# Substitutions in a nanobody designed against an Aeromonas tetratricopeptide repeat protein

The starting design is a 115-residue nanobody that sits with all three CDR loops against a largely helical surface of its target, a tetratricopeptide repeat-containing protein from Aeromonas. Every structure and binding outcome here comes from a computed prediction rather than a measurement.

Target sequence: MASRFWKRQTRLGNRRFALGDHAGALTCYQQALWSAEQQVMIWPEPDEAVAALVVTYHNLADLLLCLSLPERAAEHLCSAQQRLLTLLGDPQQPSRLKEAALSHLSCCRVELLRFLKEQGPNPAVEQALCQGCPFHPTLH

Starting nanobody: QVQLVESGGALVQPGGSLRLSCAASGFSIFFARMRWYRQAPGKEREWVAGMRFSGGITSYEDSVKGRFTISRDDARNTVYLQMNSLKPEDTAVYYCNVLFLKDYWGQGTQVTVSS

This is the structural model for those sequences.
């Protein structure tokens, strides 16, 4: 199945992250991102395809925050949202995939807001929040 | 169809422990951010705990830190809330929540902490 490699690399990355193998975790998440991108059009469930992209960008951001690289983490958080906006704006994408992208924008906004709360001001994150302004995420 | 079913709520004495379960169906919790909320009588629903995807990262409302632990079992597609050192102010209906396509909520499970 299209999702098998992505799930395997994500699970391995999570385990390495928990054990303190950050370089190994980074490699796994980068492979997961590559897989999610290669499979976004062929993944049987559009919601899972989009979720795989978003989750992987957010995993990379979390790892980079753990490594004290908040600027790099912010880049990945912003890229998650931008990737979804690019899907939404592409007339060649299936409507189910665009609907899934729209539905996941709130998850991206929640993480951008959390970053500002925990890490302080960041112009790129603030810009991204303005671009996503029509959506109202549920915060925890 | 996305469905969340909470269980494990009970009457317990102060200082006691409970484990709540939230069984999910219609999606994999692997792809989702799972959260616990609670609502005491006459109060607004408040966030209690959340679980991020990566590394098992968890977060907690200040009044429950050190007493409550959120966890998950991907094989059973279930999220747990372990509640220790329970206090009367923890009395509430506890709800499981997921943000996947939109907010989905379970029906809630009653926790009562009383002598």
């Amino acid at each position: 199945m299209a999702s098998r490699f992505w799930k395997r690399q994500t699970r391995l990355g999570n385990r390495r992250f928990a054990l303190g193998d950050h370089a190994g975790a980074l490699t796994c998440y980068q492979q997961a991102l590559w897989s999610a991108e290669q499979q976004v059009m062929i993944w049987p469930e559009p919601d899972e395809a989009v979720a795989a992209l978003v989750v992987t960008y957010h995993n990379l951001a979390d790892l980079l925050l753990c490594l004290s690289l908040p600027e790099r983490a912010a880049e990945h958080l912003c890229s998650a949202q931008q990737r979804l906006l690019t899907l939404l704006g592409d007339p060649q994408q299936p409507s189910r995939l665009k609907e899934a992208a729209l539905s996941h924008l709130s998850c991206c906004r929640v993480e951008l807001l959390r970053f500002l709360k925990e890490q302080g001001p960041n112009p790129a994150v603030e810009q991204a929040l303005c671009q996503g302004c029509p959506f109202h995420p549920t915060l925890h | 169809q996305v469905q969340l079913v909470e269980s494990g709520g009970a009457l317990v004495q102060p200082g006691g422990s409970l484990r709540l379960s939230c069984a999910a169906s219609g999606f994999s919790i692997f792809f989702a951010r799972m959260r616990w909320y609670r609502q005491a009588p006459g109060k607004e629903r408040e966030w209690v705990a959340g679980m991020r995807f990566s590394g098992g990262i968890t977060s907690y409302e200040d009044s429950v830190k050190g007493r409550f632990t959120i966890s998950r079992d991907d094989a059973r597609n279930t999220v747990y809330l372990q509640m220790n050192s329970l206090k009367p102010e923890d009395t509430a209906v506890y709800y499981c929540n997921v943000l996947f396509l939109k907010d989905y909520w379970g029906q809630g499970t009653q926790v009562t902490v009383s002598s």

Numbering is sequential along each chain and follows no antibody scheme. In CDR1, Phe30 and Phe31 lie against the region around target Trp6, and Arg33 forms a salt bridge with target Glu111. In CDR2, Arg52 pairs with target Asp62 and Glu111, while Phe53 rests on target Val55. In CDR3, Leu99, Phe100 and Leu101 meet target Cys107, Asp47 and Ser103, respectively.

Each round alters the parent sequence, the best nanobody up to that point.

## Round 1: Leu101Phe

Leu101 in CDR3 rests against target Ser103. Judged against the parent sequence, Leu101Phe confers essentially no change in predicted binding and is not kept. Phe101 touches the same serine, and Leu99 adds a contact with target Val110. The larger ring finds no new partner, suggesting that extra bulk offers little here.

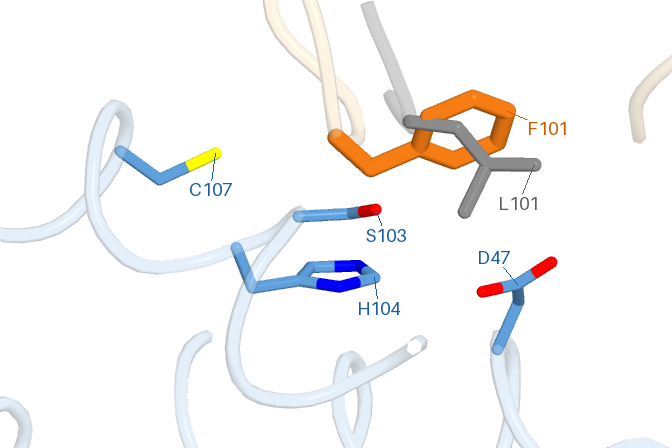
Leu101Phe near target Asp47, Ser103, His104 and Cys107, with the old side chain gray, the new one orange and target residues blue. Here and below, any dashes link polar atoms that lie close in one sampled model; a bond that most other predictions lack is treated as absent in the text.

## Round 2: Phe53Tyr

Phe53 in CDR2 lies against target Val55. Following Phe53Tyr, the nanobody is predicted to bind more tightly, and this variant becomes the parent sequence. Tyr53 keeps the valine contact and extends to target His58. Leu101 also gains target His104, although Phe31 and Phe100 give up some contacts. Tyrosine plausibly suits this site because it retains the ring against valine while offering a polar tip near histidine.

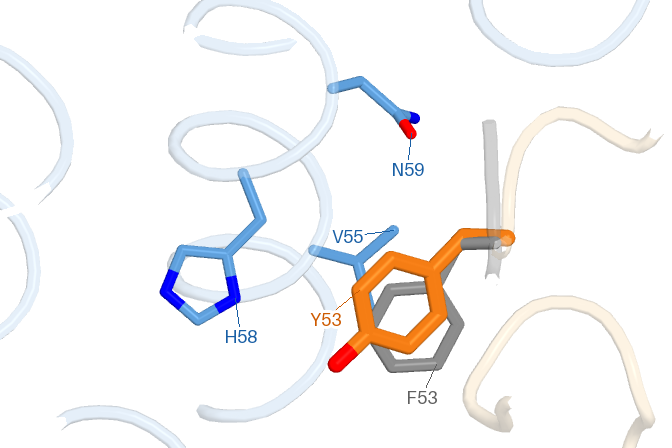
Phe53Tyr beside target Val55, His58 and Asn59.

## Round 3: Arg33Tyr/Leu101Ile

Arg33 pairs with target Glu111, close to the like charge of target Arg114, and Leu101 touches target Ser103 and His104. The double variant has lower predicted affinity than the parent sequence and is dropped. Its placement on the target is too uncertain to assign contacts. Losing the salt bridge is a possible cause, but this round cannot separate it from the change in branching at position 101.

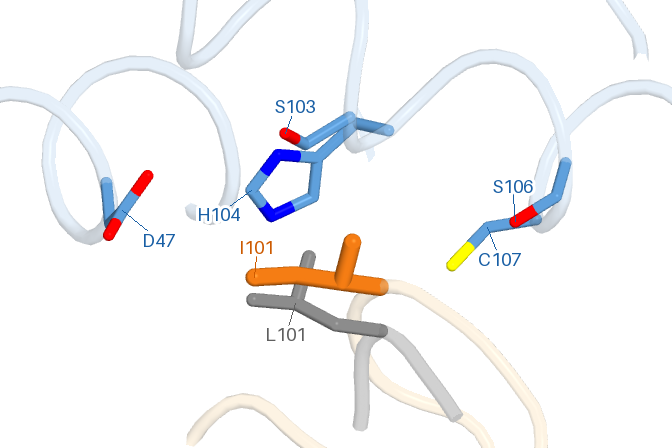
Leu101Ile among target Asp47, Ser103, His104, Ser106 and Cys107.

## Round 4: Phe31Gly/Arg33Tyr

Phe31 sits against target Trp6, Glu48, Ala51 and Ala52, while Arg33 makes its salt bridge to target Glu111. The computed outcome of replacing both is strongly negative for binding, and the parent sequence stands. No dependable bound arrangement emerges. Glycine removes the ring from a mostly nonpolar patch and tyrosine removes a charge, so either could contribute.

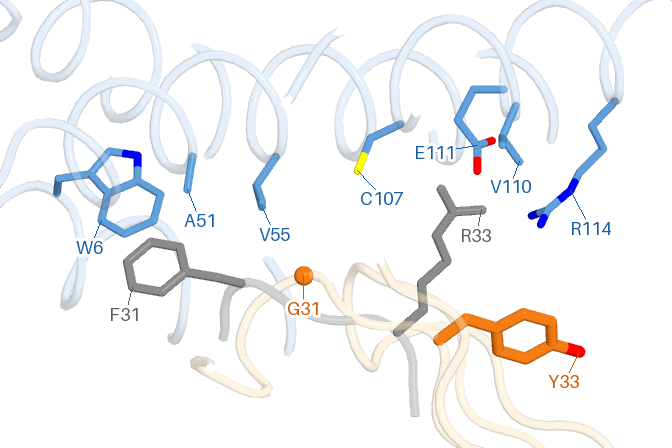
Phe31Gly/Arg33Tyr with target Trp6, Ala51, Val55, Cys107, Val110, Glu111 and Arg114.

## Round 5: Ser54Leu

Ser54 in CDR2 touches target Phe17 and hydrogen-bonds through its backbone to target Asn14. Against the parent sequence, Ser54Leu confers greatly diminished predicted binding and is discarded. The variant cannot be placed reliably. Although leucine might seem a good partner for phenylalanine, its bulk may push the loop away from its hydrogen bond.

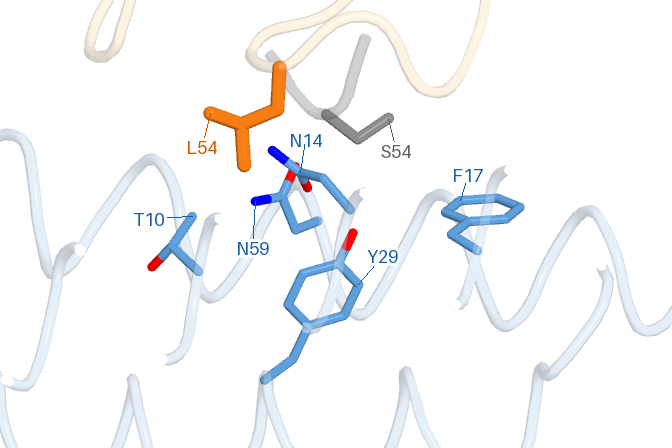
Ser54Leu near target Thr10, Asn14, Phe17, Tyr29 and Asn59.

## Round 6: Arg52Tyr

Arg52 forms salt bridges with target Asp62 and Glu111 and lies against target Arg114. Following Arg52Tyr, the nanobody is expected to bind less tightly, so arginine stays. Tyr52 still touches target Asp62, and Leu99 gains target Val110, but both salt bridges are gone. Pairing with two carboxylates appears to outweigh any repulsion from the target's arginine.

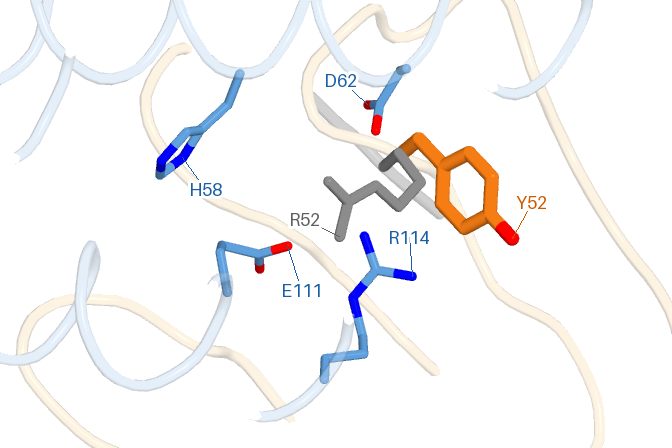
Arg52Tyr with target His58, Asp62, Glu111 and Arg114.

## Round 7: Phe100Met

Phe100 in CDR3 only grazes target Ala51 and His104. Predicted affinity for the Phe100Met variant is lower than for the parent sequence, and it is set aside. Its position on the target is uncertain. Such light contacts do not explain the loss, though a rigid ring may support the loop better than a flexible chain.

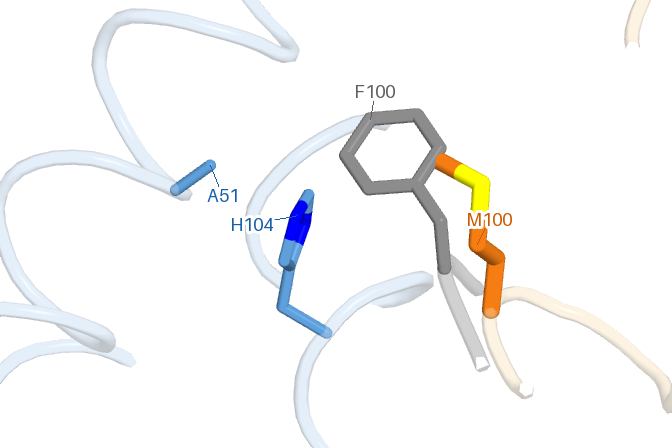
Phe100Met laid onto the parent's pose, beside target Ala51 and His104.

## Round 8: Phe30Asn

Phe30 lies along target Lys7 and Arg11. Computed against the parent sequence, Phe30Asn is strongly negative for binding and is not retained. The model gives no trustworthy placement. An aromatic face can cover the long aliphatic stems of lysine and arginine and attract their charges, which a short amide probably cannot match.

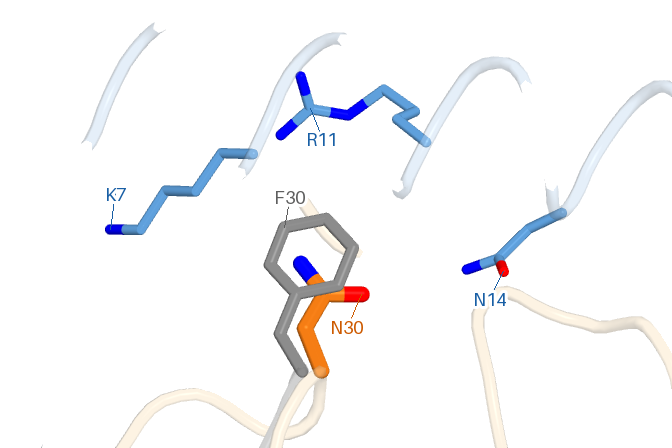
Phe30Asn laid onto the parent's pose, near target Lys7, Arg11 and Asn14.

## Round 9: Tyr53Thr/Ser54Thr

Tyr53 contacts target Val55 and His58, while Ser54 meets target Asn14 and Phe17. Relative to the parent sequence, Tyr53Thr/Ser54Thr confers much weaker predicted binding and is dropped. The bound geometry is unresolved. Threonine may be too short at position 53 or too branched at position 54, and neither substitution is tested alone.

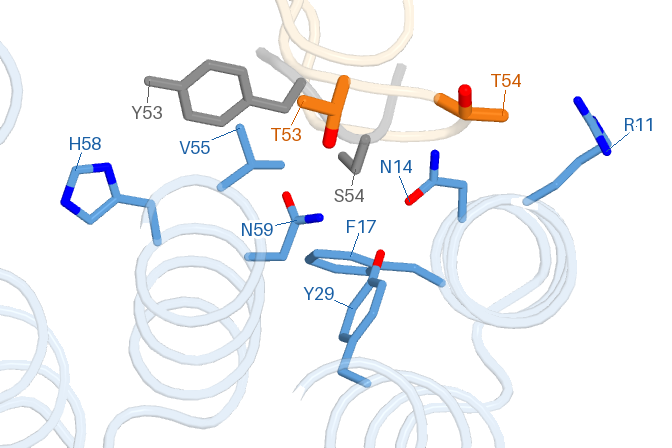
Tyr53Thr/Ser54Thr laid onto the parent's pose, with target Asn14, Phe17, Val55 and His58 among the residues drawn.

## Round 10: Phe31Trp

Phe31 occupies the patch formed by target Trp6, Glu48, Ala51 and Ala52. Following Phe31Trp, the nanobody is predicted to bind far less tightly, leaving the parent sequence in place. No reliable complex is modelled. Because tryptophan is also aromatic, the likely problem is size or shape, with the double ring too large for this site.

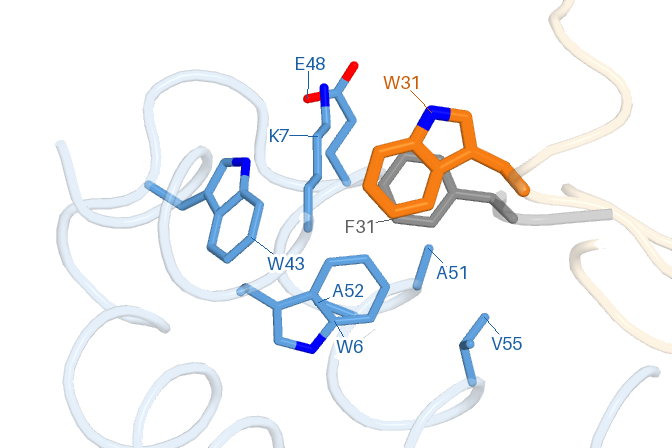
Phe31Trp among target Trp6, Lys7, Trp43, Glu48, Ala51, Ala52 and Val55.

## Round 11: Phe30Glu/Ser54Tyr

Phe30 rests on target Lys7 and Arg11, and Ser54 lies by target Asn14 and Phe17. This variant's predicted affinity is far below that of the parent sequence, and it is discarded. Its contacts cannot be assigned with confidence. Glutamate could in principle pair with the basic residues, but the variant both removes the ring at position 30 and enlarges position 54. Each kind of change has already been unfavorable alone, so the cause cannot be assigned to one.

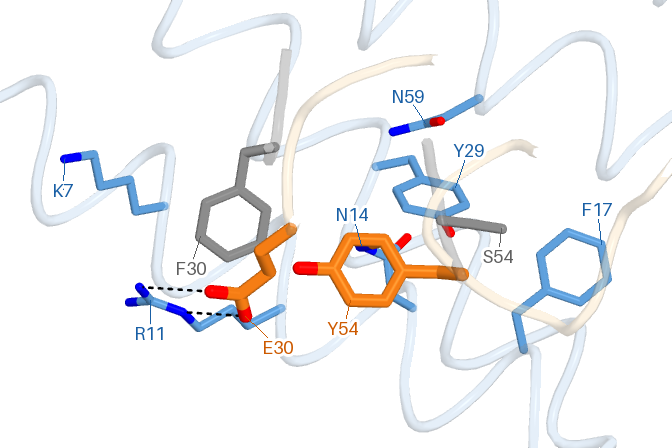
Phe30Glu/Ser54Tyr near target Lys7, Arg11, Asn14, Phe17, Tyr29 and Asn59.

## Round 12: Arg33Tyr

Arg33, the partner of target Glu111, is now replaced on its own. The computed outcome is strongly negative for binding, and the parent sequence is unchanged. The variant has no well-defined placement. The salt bridge probably matters despite the nearby target Arg114. This substitution could account for the losses in rounds 3 and 4, although the milder loss alongside Leu101Ile is unexplained.

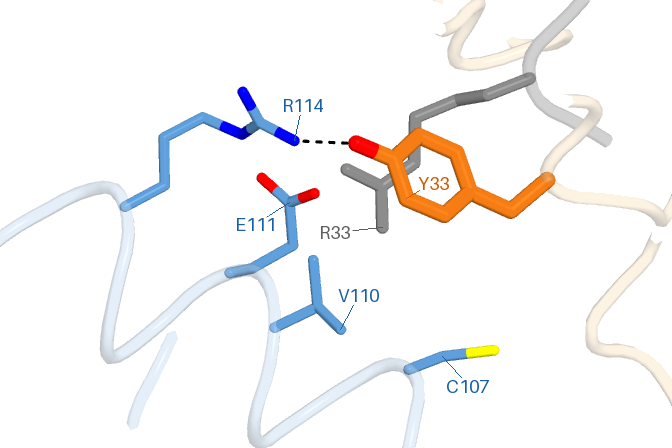
Arg33Tyr beside target Cys107, Val110, Glu111 and Arg114.

## Round 13: Gly55Asn/Phe100Tyr

Gly55 in CDR2 has no consistent contact with the target, and Phe100 brushes target Ala51 and His104. Judged against the parent sequence, Gly55Asn/Phe100Tyr confers improved predicted binding, and both substitutions are carried forward.

Asn55 lies against target Asn59 and hydrogen-bonds to it and to target Asp62. Tyr100 lightly touches target Asp47, Glu48, Ala51, His104 and Cys107. Elsewhere, Tyr53 gains a hydrogen bond to target His58, Ser54 adds one to target Asn14, and Arg33 meets target Val110. The richer polar network around CDR2 is a plausible source of the gain, but neither substitution can be credited separately.

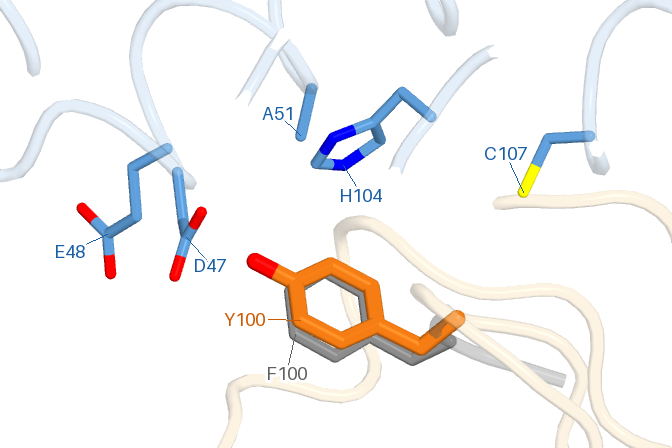
Phe100Tyr with target Asp47, Glu48, Ala51, His104 and Cys107.

## Round 14: Tyr53Phe

Tyr53 now rests on target Val55 and His58 and hydrogen-bonds to the histidine. Following Tyr53Phe, the nanobody is expected to bind much less tightly, so tyrosine is retained. No convincing placement is found. Only the hydroxyl is removed, which points to the hydrogen bond as important. The starting design does sit on the target with Phe53, however, so dependence on the hydroxyl may vary with the surrounding sequence.

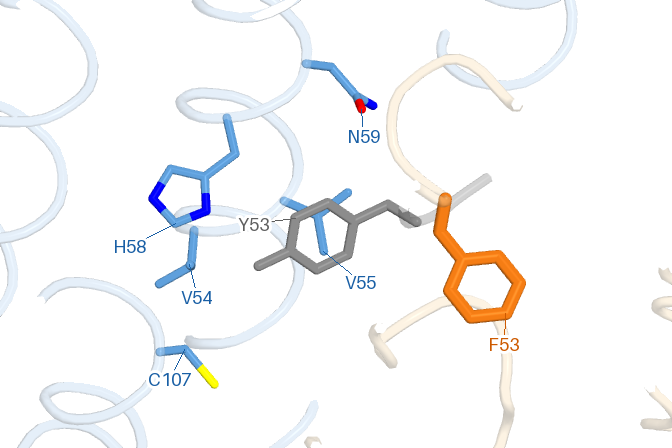
Tyr53Phe laid onto the parent's pose, near target Val54, Val55, His58, Asn59 and Cys107.

## Round 15: Leu101Ser

Leu101 touches target Asp47, Ser103 and His104. The Leu101Ser variant has higher predicted affinity than the parent sequence and replaces it. Ser101 keeps the contacts with target Ser103 and His104 and adds a backbone hydrogen bond to target Ser106. Tyr100 settles against target Ala51, while Asn55 loses its packing against target Asn59 but keeps the hydrogen bond. A small residue may let CDR3 approach this polar surface more closely, consistent with phenylalanine offering no gain earlier.

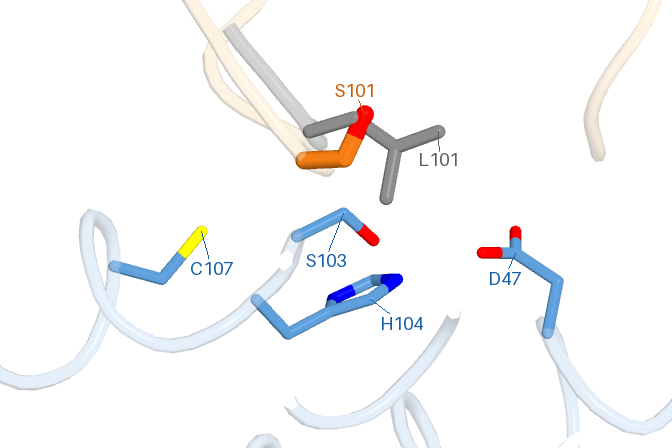
Leu101Ser near target Asp47, Ser103, His104 and Cys107.

## The resulting design

The best design carries Phe53Tyr/Gly55Asn/Phe100Tyr/Leu101Ser. It is predicted to bind far better than the starting nanobody, with a confidently modelled interface.

Final nanobody: QVQLVESGGALVQPGGSLRLSCAASGFSIFFARMRWYRQAPGKEREWVAGMRYSNGITSYEDSVKGRFTISRDDARNTVYLQMNSLKPEDTAVYYCNVLYSKDYWGQGTQVTVSS

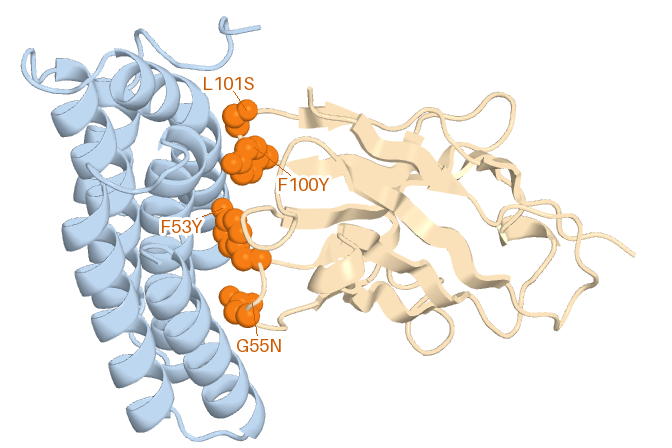
The whole final complex, with the target pale blue, the nanobody pale orange and side chains that differ from the start as orange spheres.

## What the target wants from a binder

In CDR1, the predictions favor phenylalanine at position 30, over target Trp6, Thr10 and Arg11, and at position 31, in the patch around target Trp6, Trp43 and Ala51. They also favor arginine at positions 33 and 52, both pairing with target Glu111 and the latter also with target Asp62.

In CDR2, the favored pattern combines Tyr53 against target Val55 and His58, a small Ser54 bonded to target Asn14, and Asn55 bonded to target Asn59 and Asp62. In CDR3, it combines an aromatic residue at position 100 with a small Ser101 beside target Ser103, His104 and Ser106. Tyr100 hydrogen-bonds to target Asp47 in the final model, although its benefit and that of Asn55 are supported only as a pair. Ile57 and Leu99 add nonpolar contact but are never varied.

The predictions argue against swapping either arginine for tyrosine, removing the ring at position 30 or 100, enlarging position 31 or 54, and taking the hydroxyl from Tyr53.